Student: The surface this nanobody covers, on a bacterial ABM domain-containing protein, spans helices, strands and a loop.

The target sequence is: MYGLIGRMLSVDGQRDALLDLLLEGTGEMPGCVSYIVARDPKDPNGIWITEVWETQAHHMASLKLPAVQTTIAKARPIIAGFAERFETEPVLRS

The starting binder is: DVQLQASGGGSVQAGGSLRLSCVASQNISSLISMGWYRQVPGSQRERVALIINDRITIAGSVEGRFTISRDNAKNSIYLQMNNLKPEDSAVYYCRAFNFGDYWGQGTQVTVSS

Backbone model:
């Protein structure tokens, strides 16, 4: 299992638009076990993204999917910042 | 896959200048972000400078001394480091972000007093 936990900032007033883009573009990704986007309740521009993939290679391949590329292009202008992104080894309940 | 190659490190006396270069294997205009990080042994990497779209962010510790720039035609970003201090000595890393994280090989910067 390959996991990612990251935080990003939207442009002011665009957090829910960014969340909608991420949810649209990530619905069908081979090898994605879980993809959760969440609001930071203490920062009106803050978003947490928690991902679980079968392998790192599946995550990297997802970035080439047409729907994901479309999402990235639409999201780019409304992303204002990034925090550090953590790699994890998820342990799932069997 | 985005491959990144950083270069331009070296040794310089305090008050000197260096220019780092980072070349990407793909068109950098399609990336969300590129930037520079640095790491001293035993410490975590710290952000030095970042380009997100057309916005530039510079760390407070190097503000007024370091400048980041981008040349889309050469698929490159640069870090101009002026008035270098011994505390700027570190391995400097280029980073690209496009929902994937891509890191270049480090280039050593050593500033002697």
């Amino acid at each position: 299992m390959y996991g990612l936990i990251g935080r990003m900032l939207s442009v002011d007033g665009q957090r829910d638009a960014l969340l909608d883009l991420l949810l649209e573009g990530t619905g069908e990704m081979p090898g994605c076990v879980s993809y959760i986007v969440a609001r930071d309740p203490k920062d009106p521009n803050g978003i947490w993204i928690t991902e679980v993939w079968e392998t790192q290679a599946h995550h990297m391949a997802s970035l080439k999917l047409p729907a994901v590329q479309t999402t990235i292009a639409k999201a780019r202008p409304i992303i204002a910042g990034f925090a550090e992104r953590f790699e994890t080894e998820p342990v799932l309940r069997s | 896959d985005v491959q990144l190659q950083a270069s331009g490190g070296g040794s310089v006396q305090a008050g000197g200048s260096l220019r780092l270069s980072c070349v990407a294997s793909q068109n950098i205009s399609s990336l969300i972000s590129m930037g520079w990080y640095r790491q001293v042994p035993g410490s975590q990497r710290e952000r030095v400078a970042l380009i997100i779209n057309d916005r530039i962010t510079i760390a407070g510790s190097v503000e007024g001394r370091f400048t980041i720039s981008r040349d889309n035609a050469k698929n490159s970003i640069y870090l101009q480091m002026n008035n270098l201090k011994p505390e700027d000595s570190a391995v400097y890393y280029c980073r690209a972000f496009n929902f994937g994280d891509y890191w270049g090989q480090g280039t050593q910067v050593t500033v002697s007093s």

Tutor: Numbering runs sequentially along each chain, without an antibody scheme. Mutated residues are the binder's, and the partners they touch are the target's. Every structure and every change in binding here is computed, not measured. Each variant builds on the template, the best design so far.

Student: Take I32L, S33R and F97L. I32 lies against I72, R76 and I79, S33 against F82, and F97 against F82 and R85. Is it correct that this variant outperforms the starting design?

Tutor: Incorrect; it is predicted to do far worse, with no reliable placement. Arginine may crowd F82, though any of the three could be responsible.

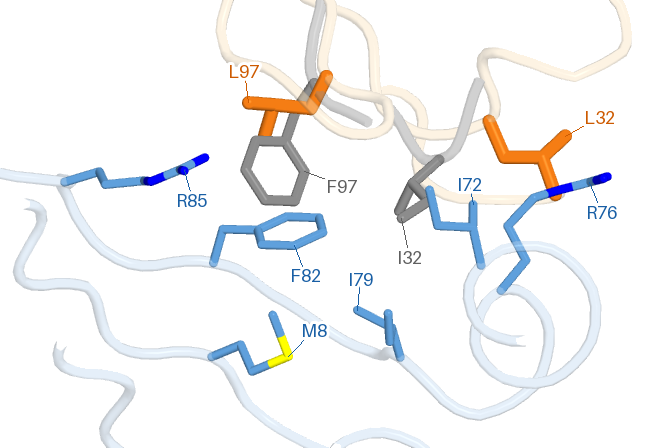
I32L and F97L overlaid on the earlier pose near target I72, I79 and F82, with old side chains gray, new ones orange and target residues blue. Each close-up shows one of several predicted models, with close polar atoms joined by dashes; the description keeps to bonds found in a majority of the models.

Student: Are F99Y and Y102L likely to reinforce the interaction? F99, in CDR3, nestles among M8, L22, I72 and I79, while Y102 rests on M60.

Tutor: No, they likely undermine it severely, and the pose becomes uncertain. Tyrosine's hydroxyl may be costly to bury in that greasy pocket.

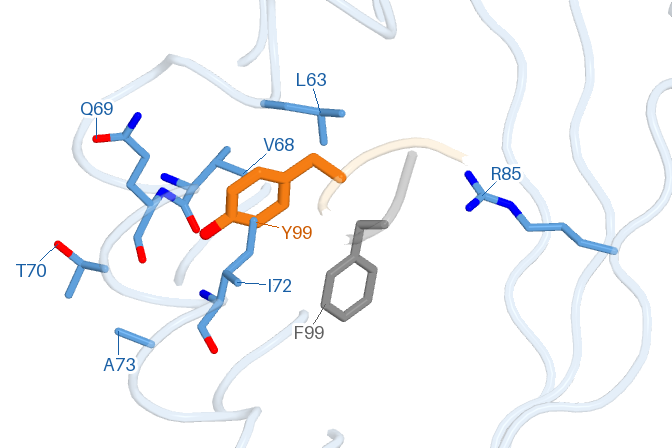
F99Y overlaid on the earlier pose near target L63 and I72.

Student: Tell me whether I32F, N98V and F99L affect binding. I32 and F99 share I72 and I79, and N98 grazes L63 and I72.

Tutor: They seem to: predicted binding weakens sharply, without a trustworthy pose. Leucine may underfill the space F99 occupied.

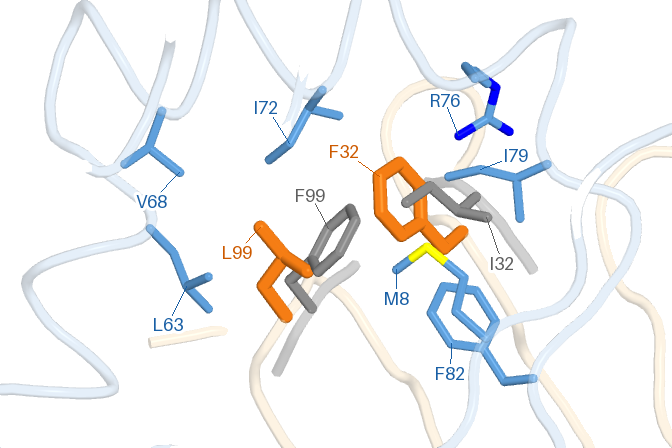
F99L and I32F near target M8, I72 and I79.

Student: F97E and N98G replace the ring against F82 and R85 and its lightly engaged neighbor. Does this variant outperform the template?

Tutor: It does, in the prediction, and becomes the template. E97 still touches F82, G98 brushes it, and binder L31 gains a backbone hydrogen bond to R76, although F99 loses its bond to R85. Glycine may let CDR3 resettle, but the contacts don't clearly explain the gain.

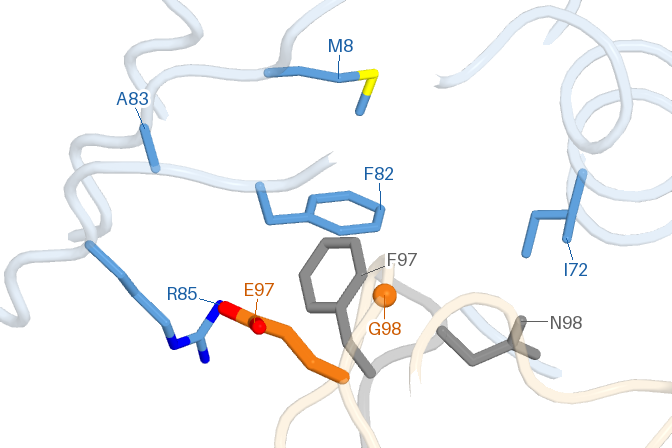
F97E and N98G near target F82 and R85.

Student: Would L31H, S33D and N53Q reinforce the interaction? L31 and N53 both hydrogen-bond to R76, and S33 skims F82.

Tutor: No, they likely undermine it greatly. D33 presses on F82, but H31 and Q53 only graze R76, and binder S29 loses its bond there too. Losing those anchors probably hurts.

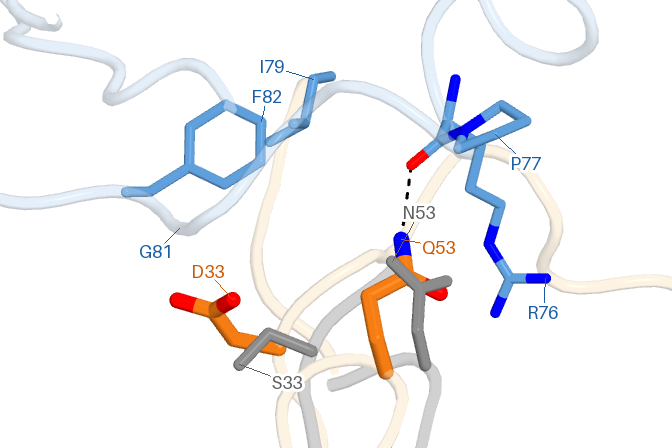
N53Q and S33D near target R76 and F82.

Student: Tell me whether S29F, L31P and F99Y matter. The backbones of S29 and L31 bond to R76, and F99 fills its hydrophobic pocket.

Tutor: Apparently so: modelled binding is much weaker, with no dependable pose. Proline could distort CDR1, and the pocket again faces a hydroxyl.

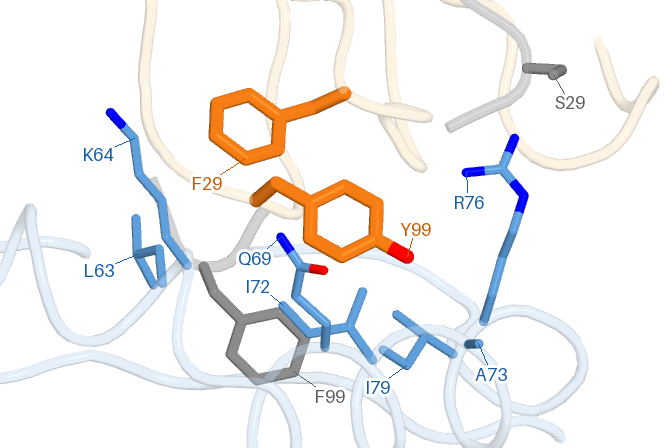
F99Y and S29F overlaid on the earlier pose near target I72 and R76.

Student: Is it correct that S29Y, N53L and G98M beat the template? S29 and N53 hydrogen-bond to R76, while G98 brushes F82.

Tutor: Incorrect; the prediction is far poorer and the placement unclear. Leucine cannot make asparagine's side-chain hydrogen bond, which may contribute.

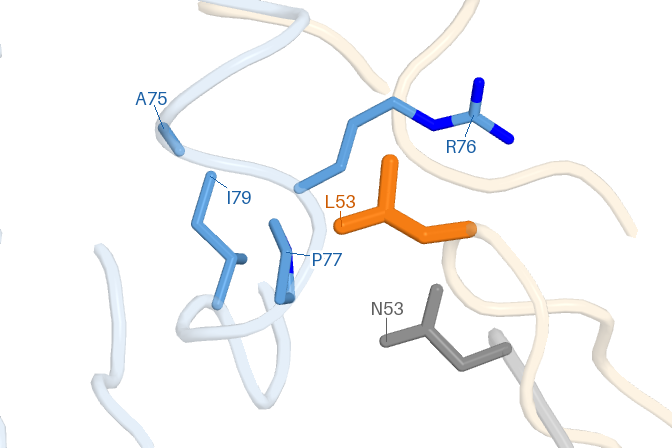
N53L near target R76 and I79.

Student: Are L31N, I32L and Y102D likely to strengthen the interaction? L31 bonds to R76, I32 leans on I79 and F82, and Y102 skims M60 and L63.

Tutor: No, a large loss is expected, and no convincing pose emerges. Aspartate may suit those nonpolar partners poorly, but nothing isolates it.

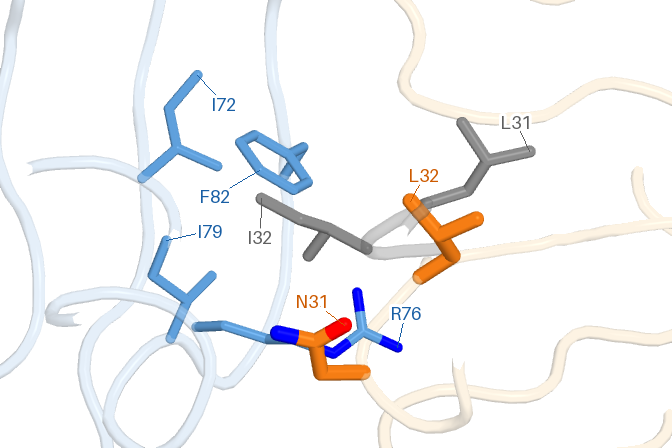
I32L and L31N overlaid on the earlier pose near target R76, I79 and F82.

Student: Do L31S and F99W affect binding? L31 has its backbone bond to R76, and F99 contacts M8, L22, I72 and I79.

Tutor: They seem to: predicted binding falls steeply. W99 keeps those partners, adds L63 and makes a backbone bond to H59, while S31 only grazes R76. Since the pocket accommodates the larger ring, the loss may come from CDR1.

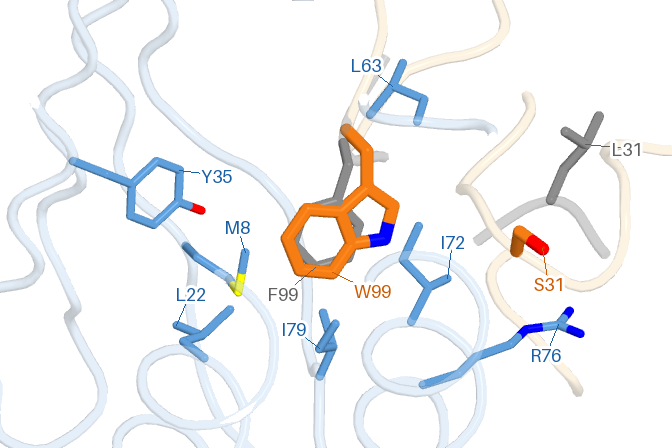
F99W and L31S near target M8, L22, I72 and R76.

Student: Next are L31Y, I32F and D101Y. L31 bonds to R76, I32 touches I79 and F82, and D101 forms a salt bridge with R85. Does this outperform the template?

Tutor: No, it is computed to fall far short, without a credible pose. The added rings may simply be too bulky together.

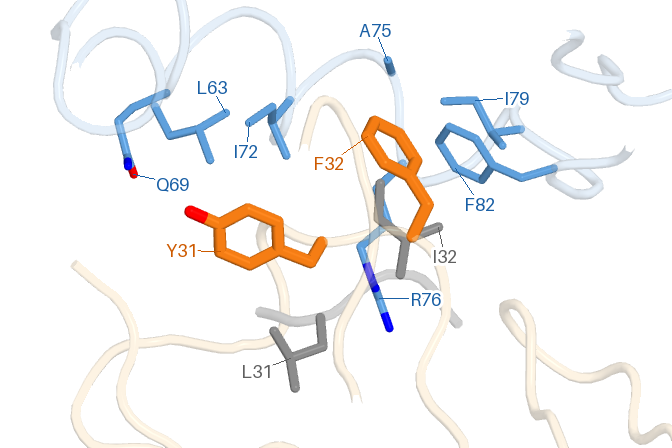
I32F and L31Y near target R76, I79 and F82.

Student: Are E97F, G98D and D101S likely to reinforce the interaction? E97 touches F82, G98 grazes it, and D101 pairs with R85.

Tutor: Yes, likely reinforced, and this is the new template. The pose shifts: F97 lies along the strand from F82 to R85, D98 meets F82, and S101 skims R85 and E87. Binder S33 bonds to F82's backbone, while S29 and L31 release R76. Broader strand contact plausibly outweighs the lost bonds and salt bridge.

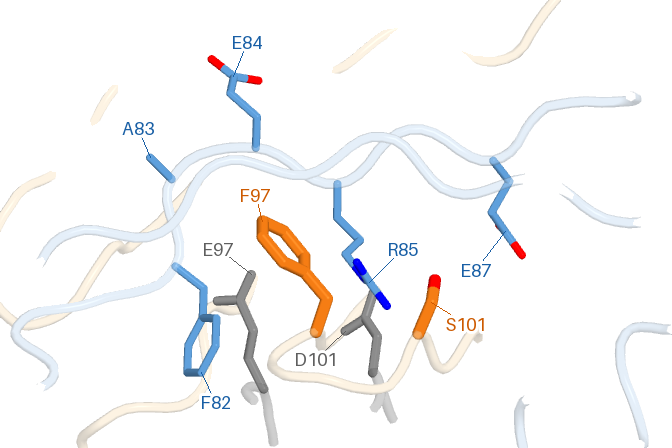
E97F and D101S near target F82, R85 and E87.

Student: Tell me whether F97E and D98I affect binding, with F97 now along that strand and D98 against F82.

Tutor: They appear to: predicted binding weakens greatly and the pose is unresolved. Glutamate was tolerated earlier, but the shifted arrangement may need the ring, and target E84 could repel an acid.

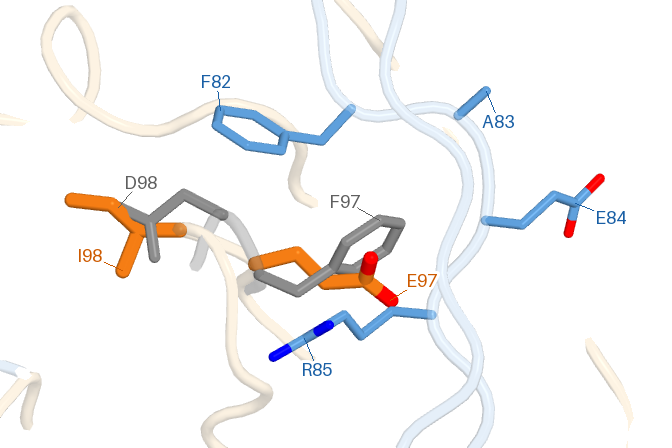
F97E and D98I overlaid on the earlier pose near target F82, E84 and R85.

Student: Is it correct that S33R, G100L and Y102L outperform the template? S33 bonds to F82's backbone, G100 grazes H59, L63 and R85, and Y102 rests on M60.

Tutor: Incorrect; the variant is predicted to be far weaker, with no settled placement. Enlarging two small interface residues may leave too little room.

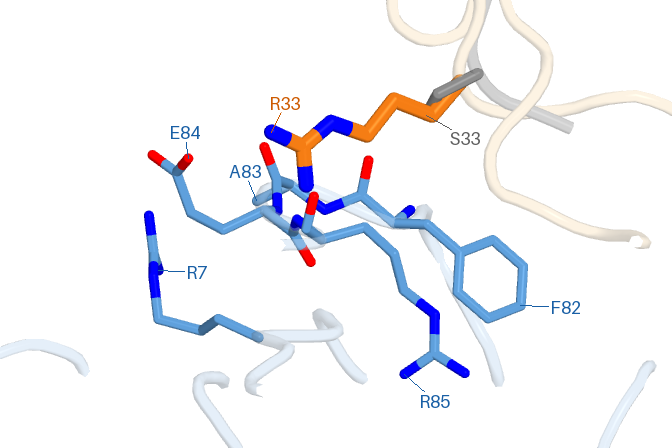
S33R overlaid on the earlier pose near target F82 and E84.

Student: Would I52L and S101D reinforce the interaction? I52, in CDR2, touches A83, and S101 skims R85 and E87.

Tutor: No, they likely undermine it. L52 adds G81, but D101 now sits near the like-charged E87, and hydrogen bonds from binder N53 to A80 and binder W103 to E87 disappear. Aspartate paired with R85 in the old pose; here repulsion is plausible.

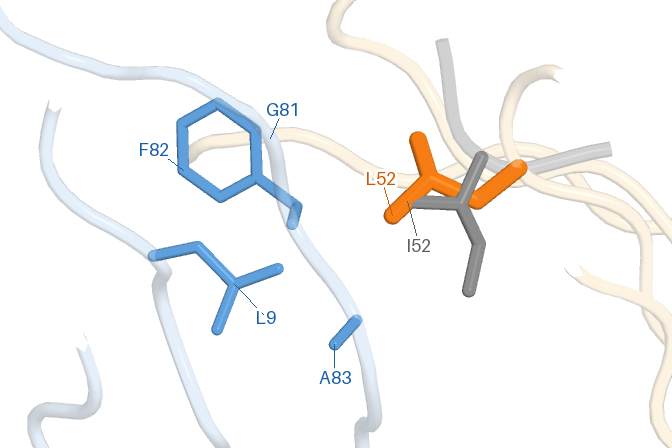
I52L near target G81 and A83.

Student: Do L31M, L50N and Y102V change binding? L31 leans on I79, L50 brushes A83, and Y102 covers M60.

Tutor: They seem to: modelled binding drops heavily. M31 keeps I79, but N50 and V102 have no lasting partners, and binder F99 loses L22 and its bond to R85. Trimming the periphery may loosen the center.

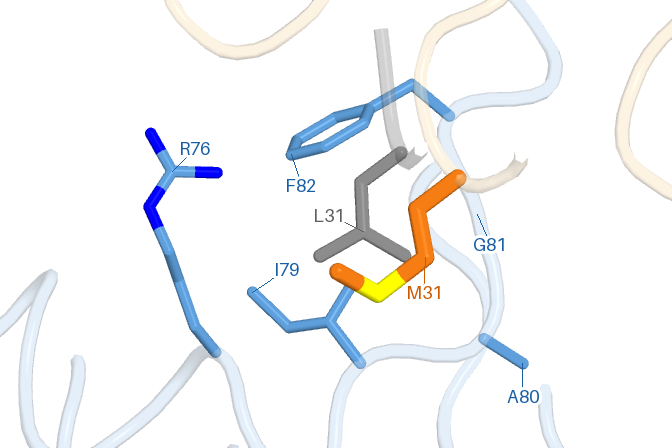
L31M near target I79 and F82.

Student: Consider S30K, I52V and F99W. S30 has no steady partner, I52 touches A83, and F99 sits among M8, L22, I72, I79 and F82. Does this outperform the template?

Tutor: Yes, it is predicted to, and it becomes the template. W99 adds A75 and retains the backbone bonds to H59 and R85, V52 spans G81 to A83, and K30 stays unengaged. A fuller pocket and closer strand fit may both help. Tryptophan fared badly alongside L31S in the earlier pose, so context seems important.

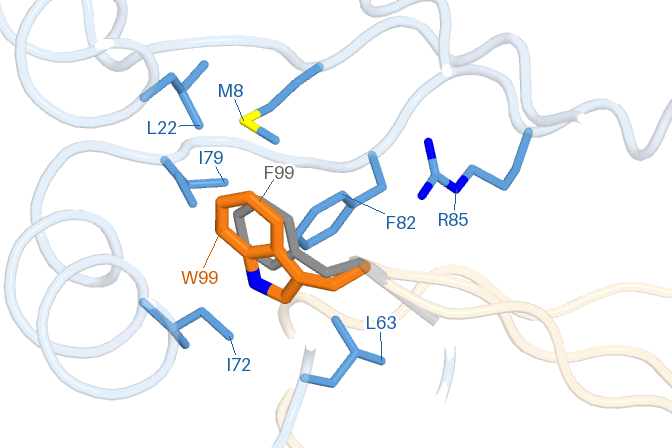
F99W near target M8, L22, I72, I79 and F82.

Student: Are S33G, D98E and S101Y likely to reinforce the interaction? S33 hydrogen-bonds to F82, D98 touches F82 and bonds through backbone to R85, and S101 bonds to E87.

Tutor: No, they likely undermine it badly, leaving the pose in doubt. Replacing both serines may remove short, well-placed hydrogen bonds.

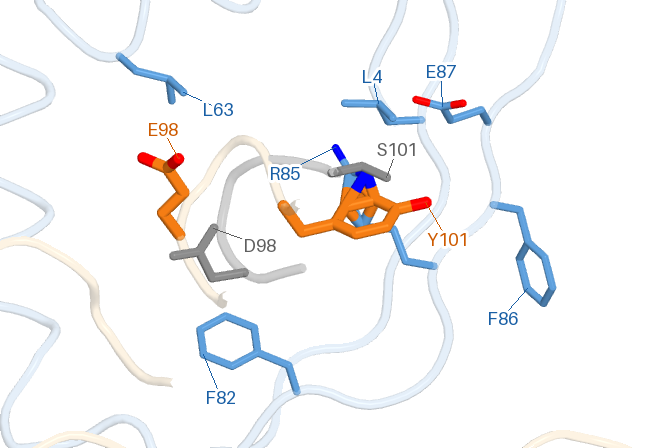
S101Y and D98E near target F82, R85 and E87.

Student: Tell me whether V52F and D98N affect binding. V52 spans G81 to A83, and D98 engages F82 and R85.

Tutor: They seem to: predicted binding is much weaker. F52 additionally reaches L9, but N98 keeps F82 without the R85 bond, and binder S101 no longer nestles against E87. The ring may disturb the fit, or the acid may matter near R85.

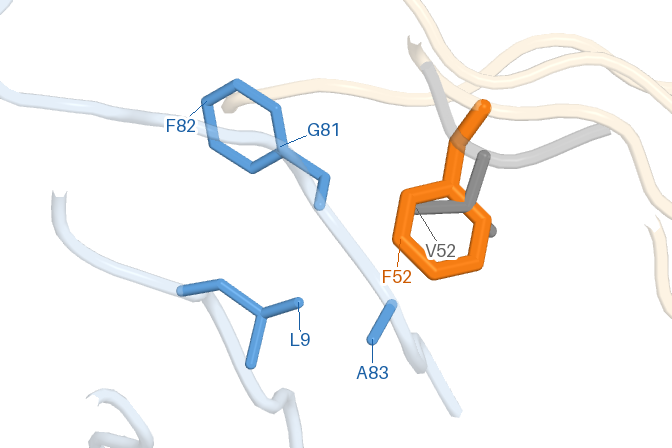
V52F near target L9, G81, F82 and A83.

Student: Is it correct that L31V, F97M and Y102D beat the template? L31 touches I79, F97 follows the strand, and Y102 skims M60 and L63.

Tutor: Incorrect; a much poorer result is predicted, with no reliable pose. Flexible methionine may substitute badly for a flat ring, though the other mutations could contribute.

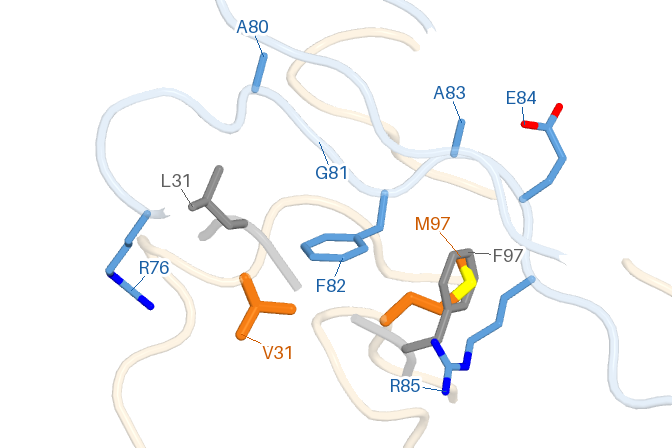
F97M and L31V near target A80, F82 and R85.

Student: Which design comes out best overall?

Tutor: The template carrying S30K, I52V, N98D, F99W and D101S relative to the start. Its predicted binding is far better, and its interface is modelled with confidence.

Its sequence is: DVQLQASGGGSVQAGGSLRLSCVASQNISKLISMGWYRQVPGSQRERVALIVNDRITIAGSVEGRFTISRDNAKNSIYLQMNNLKPEDSAVYYCRAFDWGSYWGQGTQVTVSS

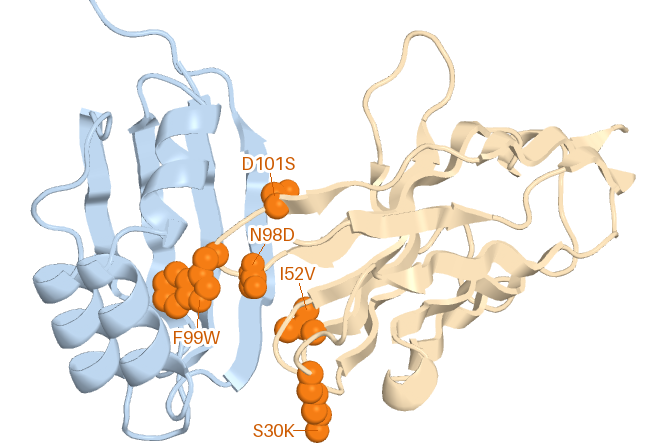
The final complex, with the target pale blue, the binder pale orange and side chains that differ from the start as orange spheres.

Student: What does this target want from a binder?

Tutor: The predictions favor a large hydrophobic ring at binder position 99, with tryptophan filling the pocket of target M8, L22, I72, A75, I79 and F82. Along the target's strand from G81 to R85, they favor phenylalanine at 97, aspartate at 98 and compact valine at 52. Binder L31 covers I79.

Polar contacts surround that core. Binder S33, N53 and R95 bond to the target backbone at F82, A80 and R85, binder S101 and W103 bond to E87, and binder R47 forms a salt bridge with E84.

Because mutations always came in groups, the warnings are tentative. The predictions disfavor tyrosine or leucine at 99, bulk at 33 or 52, replacing L31 or Y102, and, in the final pose, an acid at 97 or at 101, beside the target's own glutamates.